# Nanobody substitutions against an antibiotic biosynthesis monooxygenase

The target is an antibiotic biosynthesis monooxygenase from Pseudomonadota.

Target sequence: MNEAMEITTFQLAKGITMKGFIAANTDVDEWLKKQPGFILRCICKGRDGRIIDMLLWRSAREGQRAASSIMTELSESPVHAAIDRSTVDWSIRTLWHRIDGSMT

Starting nanobody, numbered sequentially rather than by an antibody scheme: QVQLVESGGGLVQPGGSLRLSCAASGSISSFMWTGWYRQAPGEQRESVASMGRGGGTYYADSVKGRFTISRDNAKNTVALQMNSLKPEDTAVYYCHALEGQDGKSKNYWGQGTQVTVSS

Co-folded model of the target and the binder:
Amino acid sequence: MNEAMEITTFQLAKGITMKGFIAANTDVDEWLKKQPGFILRCICKGRDGRIIDMLLWRSAREGQRAASSIMTELSESPVHAAIDRSTVDWSIRTLWHRIDGSMT
Amino acid sequence: QVQLVESGGGLVQPGGSLRLSCAASGSISSFMWTGWYRQAPGEQRESVASMGRGGGTYYADSVKGRFTISRDNAKNTVALQMNSLKPEDTAVYYCHALEGQDGKSKNYWGQGTQVTVSS
């Protein structure tokens, strides 16, 4: 089973702060925890101010299924109003290499 | 490569209706998102209505209850029914699509169609 990394970058919608964006993701975070294959999510801001939203999945198929279903399953989420969808760049690719830190 | 062509814009009186249509050259089943943006002179482009692959929709608060987005997979078209039009709806309306294939996305835009609501 090949794990996969999903990377989404975008600008926030006008008037949305980083704190406001994180708050808008509360329901998305809970929904993700229930998706088959979800491992982790990390969100940061890139050098140009764009958001970088990174997810790790047990398989690319599971990540693609979740990406295809989020609009239907979370149609009322405030996250949709927080993102300028015209600026979205989305990709998902299988991992070639992963190591974890010295955590036991 | 996807091409998007809008139609249906025009001049209409306040309270009137228009139906915009967006014809896609490729299959709309590959779109992760599709929808409509608008831009008035001197304003930033703003989202008006969007639809995801599974049929979920989003509307800007300013158009809720007045505008309806729909799609026809057989005709490869996306439409925006605009009712109860106001002068504030005057703008160029753009069709947008986020296509997702082979684990990556690409944005496509139409050329725009003018909607003018006379006061």

All structures and binding outcomes here are predictions from modelling, not measurements.

## G54R

The first candidate replaces the nanobody's G54, in CDR2, whose backbone hydrogen-bonds to the target's T72. Computed binding is essentially unchanged, so the starting design stays. The arginine rests against T72 without the hydrogen bond, perhaps an even exchange.

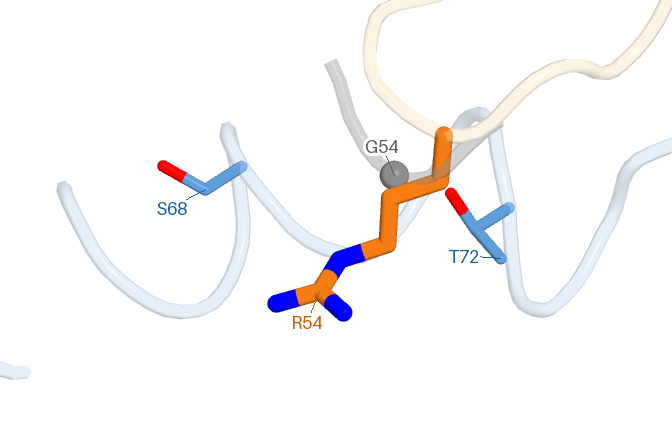
G54R near target S68 and T72, with the old side chain gray, the new one orange and target residues blue. The close-ups each come from a single predicted structure, whose polar contacts are dashed; the text follows the consensus of the predictions, so the two can differ.

## S105K and N107G

In CDR3, S105 lies against the target's W90 and hydrogen-bonds with its backbone, while N107 bonds to the backbone of target V88. The candidate scores far below the start. No reliable binding geometry emerges, so the cause is uncertain, though both substitutions remove short polar side chains suited to a strand edge.

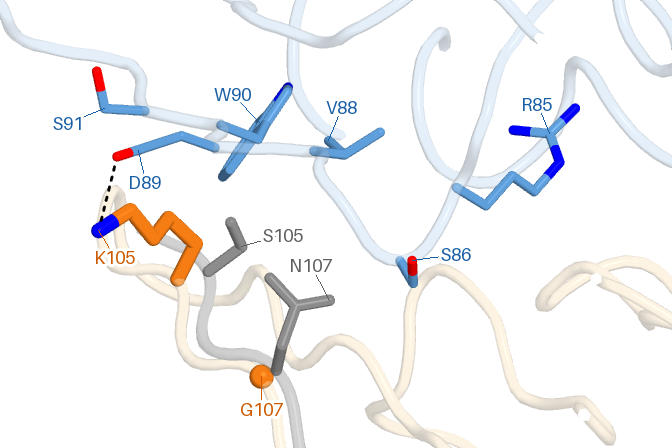
S105K and N107G with target R85, S86 and V88 through S91.

## G54A and G103H

G54 bonds to target T72, and G103 in CDR3 makes backbone hydrogen bonds with target I92 and R93. Computed binding goes down. A54 only grazes the target, while H103 keeps the backbone bonds. The nanobody's M32 and S105 lose their packing against target W90, which may outweigh the contacts gained elsewhere.

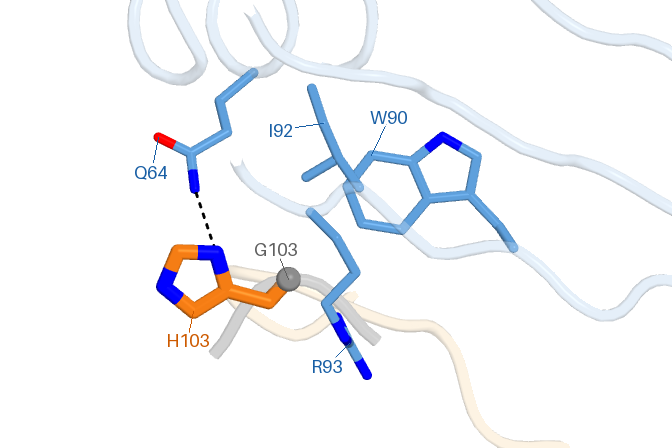
G103H with target Q64, W90, I92 and R93.

## R53T and S105W

R53 in CDR2 hydrogen-bonds to target S68, and S105 pairs with the backbone of target W90. Computed binding falls steeply. The nanobody shifts, T53 loses the S68 bond, and W105 lies against target A67, V88 and W90 without the strand hydrogen bonds. Added hydrophobic contact apparently cannot replace these polar anchors.

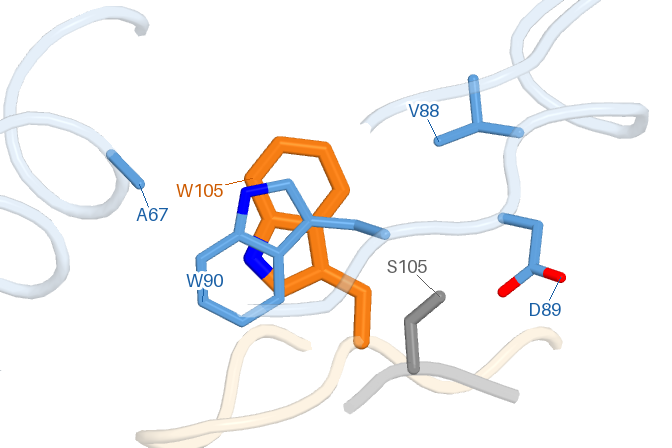
S105W with target A67, V88, D89 and W90.

## Y58L and G100F

Y58 in CDR2 rests against target A81, while G100 in CDR3 has no lasting contact. This candidate scores above the start and becomes the best design so far. L58 reaches target H80 as well as A81, and F100 covers target A67 and W90. Better burial of nonpolar surface is a likely reason, though the credit cannot be divided.

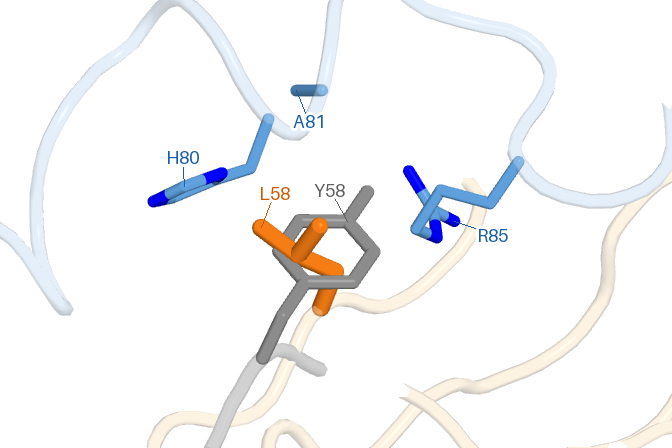
Y58L with target H80, A81 and R85.

## S105F and N107I

S105 and N107 hydrogen-bond to the target backbone at W90 and V88. With both replaced, the candidate scores far below the best design so far. The model finds no dependable placement, but neither new side chain can hydrogen-bond to exposed backbone, a plausible liability.

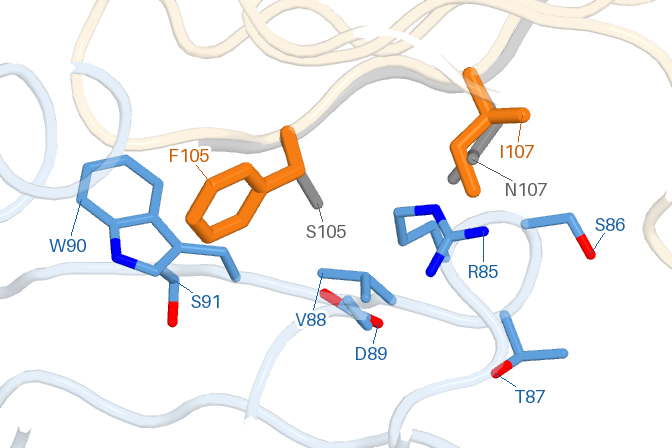
S105F and N107I, overlaid on the earlier design's pose, with target R85 through S91.

## G54Y and G103E

G54 now only brushes target M71 and T72, and G103 pairs with the backbone of target I92. Computed binding holds level, and neither substitution is kept. Y54 settles against M71 and T72, and E103 forms a salt bridge with target R93. These attractive contacts bring no evident gain, possibly because exposed charges already interact well with water.

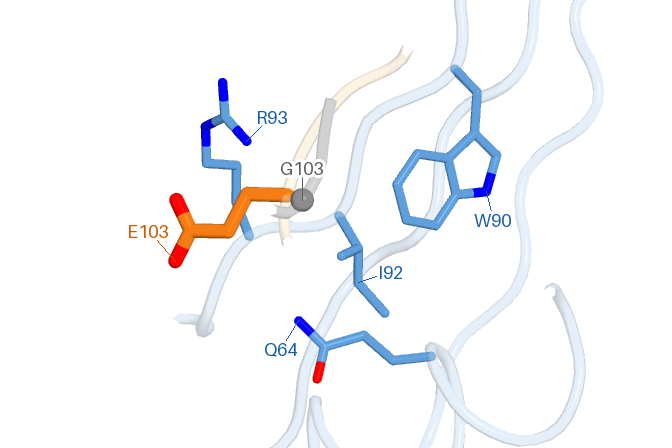
G103E with target Q64, W90, I92 and R93.

## W33D and S105I

W33 in CDR1 lies against target M71, H80 and R85, and S105 bonds to target W90. Computed binding drops sharply, and no credible complex is predicted. Replacing a broad aromatic surface with a small charge could be costly, as could losing the serine hydroxyl.

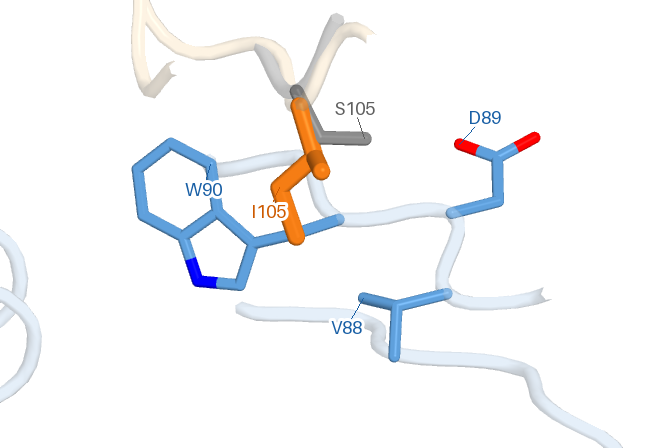
S105I, overlaid on the earlier design's pose, with target V88, D89 and W90.

## G103V and K104R

G103 pairs with the backbone of target I92, while K104 skims target W90 and S91. Computed binding goes up, and both substitutions join the best design so far. V103 keeps the backbone pairing and adds side-chain contact with I92, which suits valine's nonpolar, strand-favoring character. R104 sits near the like charge of target R93, so valine is the more plausible contributor, although it is not tested alone.

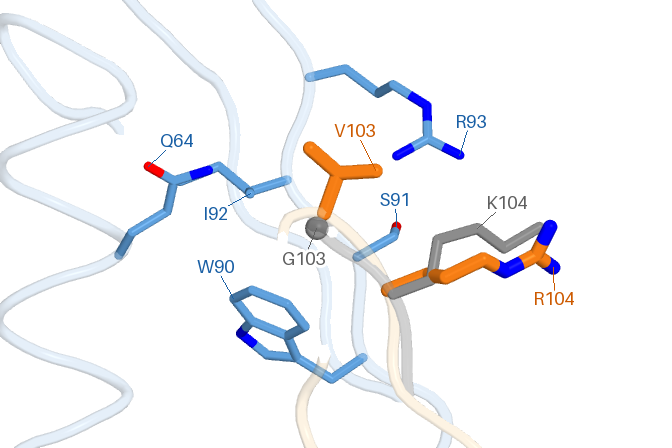
G103V and K104R with target Q64 and W90 through R93.

## G56R

G56 in CDR2 makes no persistent contact with the target. The candidate scores above the best design so far and takes its place. R56 lies along a target loop, hydrogen-bonds to the backbone of S75, E76 and S77, and forms a salt bridge with E76. The gain belongs to this substitution alone, probably because arginine's long, positively charged side chain complements both the carbonyls and the carboxylate.

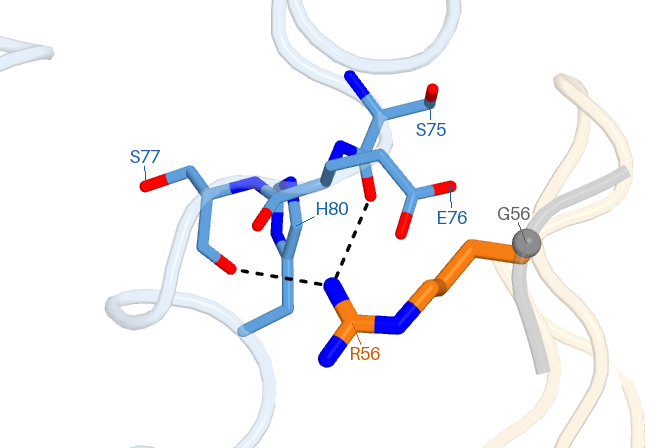
G56R with target S75, E76, S77 and H80.

## L58F and F100M

L58 touches target H80, A81 and R85, while F100 spans target A67, V88 and W90. Computed binding goes down. F58 has the same partners as leucine, but M100 retains only W90. The lost coverage suggests that a broad ring suits this patch better than a flexible chain, though F58 may also contribute.

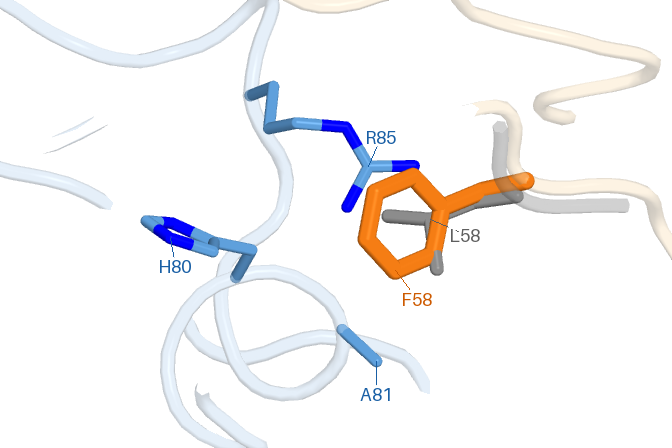
L58F with target H80, A81 and R85.

## W33F and V103G

W33 contacts target M71, H80 and R85, and V103 lies against target I92. The result scores far below the best design so far. F33 no longer reaches H80, G103 keeps only backbone pairing, and the nanobody's R56 loses its bonds to target S75 and S77. Shrinking both side chains seems to loosen the interface beyond their own sites.

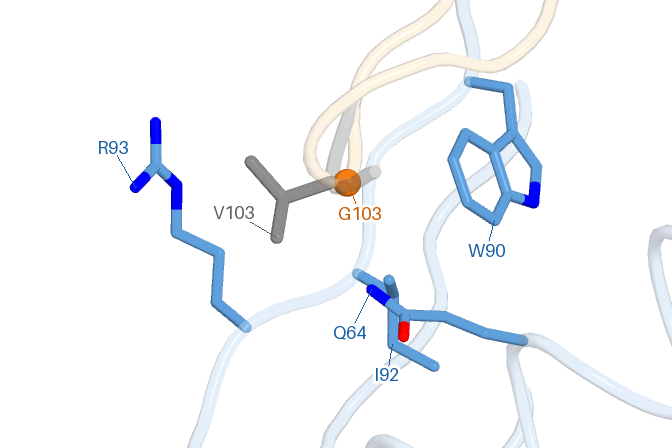
V103G with target Q64, W90, I92 and R93.

## W33Y and Q101F

W33 sits against target M71, H80 and R85, whereas Q101 in CDR3 hardly meets target W90. Computed binding declines. Y33 keeps tryptophan's partners and adds a hydrogen bond to H80, while F101 stays peripheral. The nanobody's F100 and V103 lose contact with target V88 and I92, respectively, which may explain the decline.

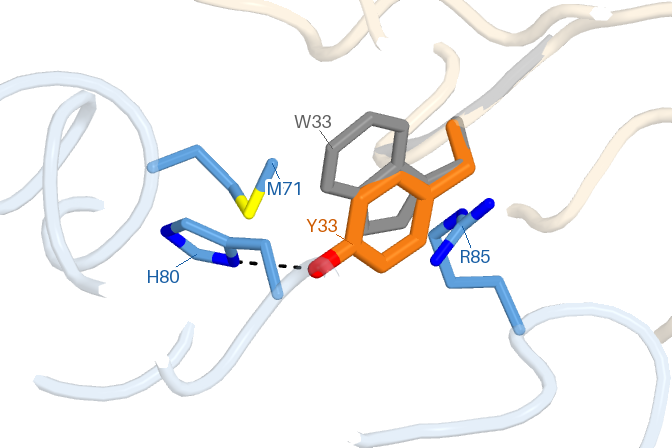
W33Y with target M71, H80 and R85.

## S105T

S105 nestles against target W90 and hydrogen-bonds with its backbone. The threonine candidate scores below the best design so far. T105 preserves these interactions, but the nanobody's F100 loses target V88 and touches target S68. Even an extra methyl group seems to disturb the neighboring fit, suggesting that space here is tight.

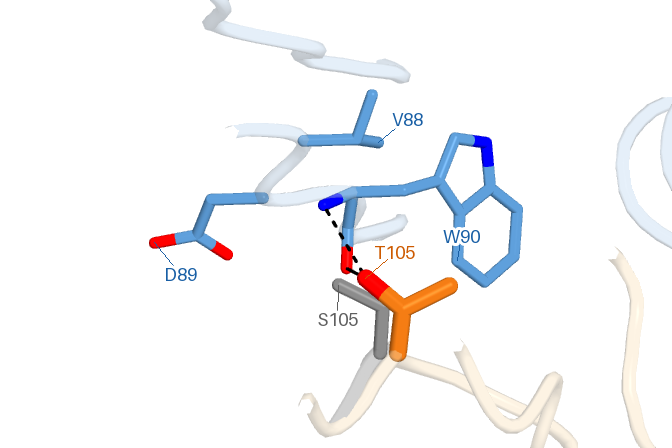
S105T with target V88, D89 and W90.

## L98T and D102L

In CDR3, L98 rests against target V88, and the backbone of D102 bonds to target Q64. Computed binding goes down. L102 keeps that bond and adds side-chain contact with Q64, but T98 loses V88, and the nanobody's V103 loses its packing with target I92. These nonpolar losses probably outweigh the gain.

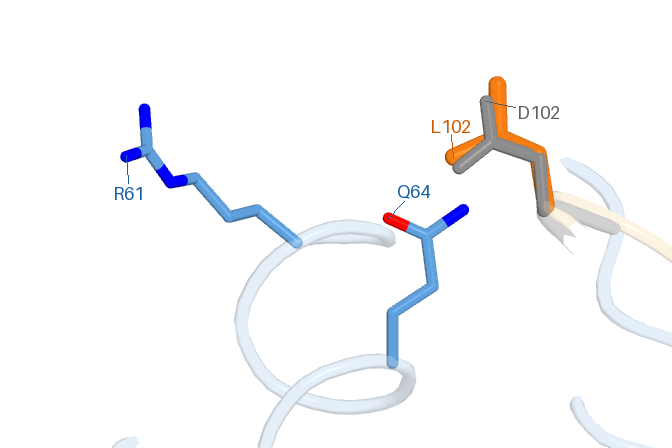
D102L with target R61 and Q64.

## G54A and S105R

G54 lightly touches target M71 and T72, and S105 bonds to target W90. The candidate scores far below the best design so far. A54 remains marginal, while R105 keeps the backbone pairing but loses the side-chain bond to W90. The nanobody's F100 also loses target V88, again consistent with crowding around position 105.

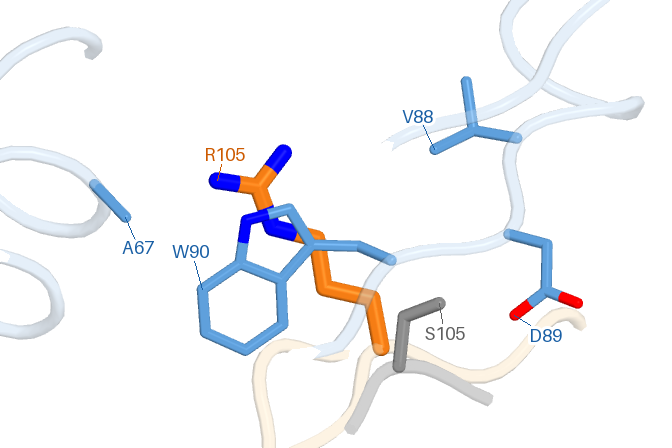
S105R with target A67, V88, D89 and W90.

## W33F and G54A

W33 covers target M71, H80 and R85, while G54 sits at the fringe of target M71 and T72. Computed binding falls a long way. A54 meets T72, but F33 loses H80, and the nanobody's F100 loses target V88. Both candidates containing F33 fare poorly, implicating the smaller ring without isolating it.

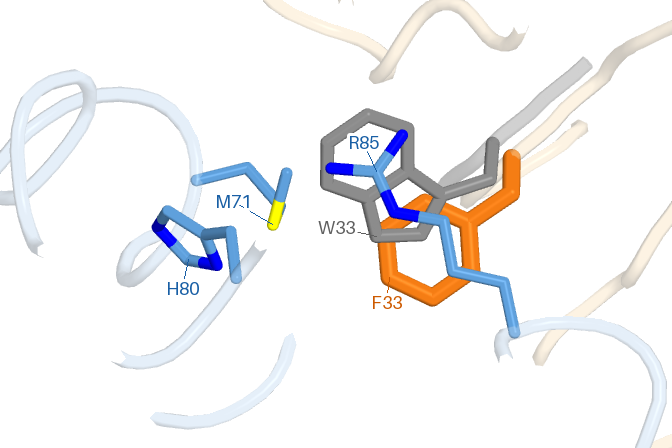
W33F with target M71, H80 and R85.

## What the predictions favor

The best design overall carries G56R, Y58L, G100F, G103V and K104R. Its computed binding is far above the start, and its interface is modelled with confidence.

Final nanobody: QVQLVESGGGLVQPGGSLRLSCAASGSISSFMWTGWYRQAPGEQRESVASMGRGGRTLYADSVKGRFTISRDNAKNTVALQMNSLKPEDTAVYYCHALEFQDVRSKNYWGQGTQVTVSS

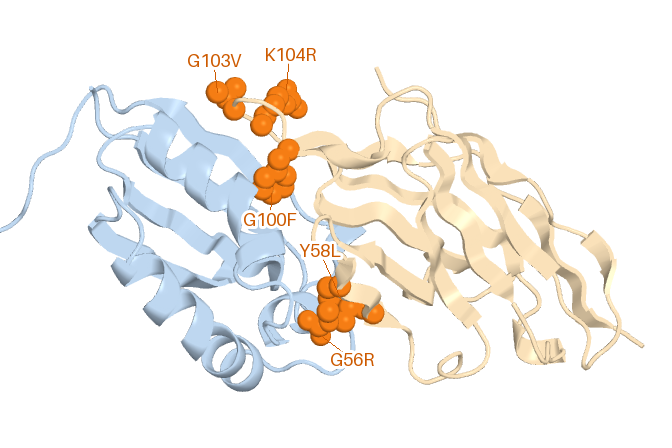
The final complex, with the target pale blue, the nanobody pale orange and side chains that differ from the start as orange spheres.

Along the target's V88 to I92 stretch, the predictions favor backbone hydrogen bonding flanked by nonpolar contact. In the nanobody, this means a small serine at 105, polar N107, an aromatic ring at 100 over target A67, V88 and W90, and aliphatic L98 and V103 against target V88 and I92.

On the helical surface, they favor the nanobody's broad W33 against target M71, H80 and R85, with L58 alongside. Arginine at 56 supplies the charge and hydrogen-bond donors that suit the target's S75 to S77 loop. The nanobody's Y37, S50, H96 and W109 also hold target D84 to S86, although their alternatives are untested.

The clearest thing to avoid is enlarging S105, since every candidate that does so scores lower, even with threonine alone. Replacing W33 also accompanies lower computed binding each time, always alongside another substitution. Larger side chains at 54 show no predicted benefit, and new contacts generally fail to pay when established ones are lost.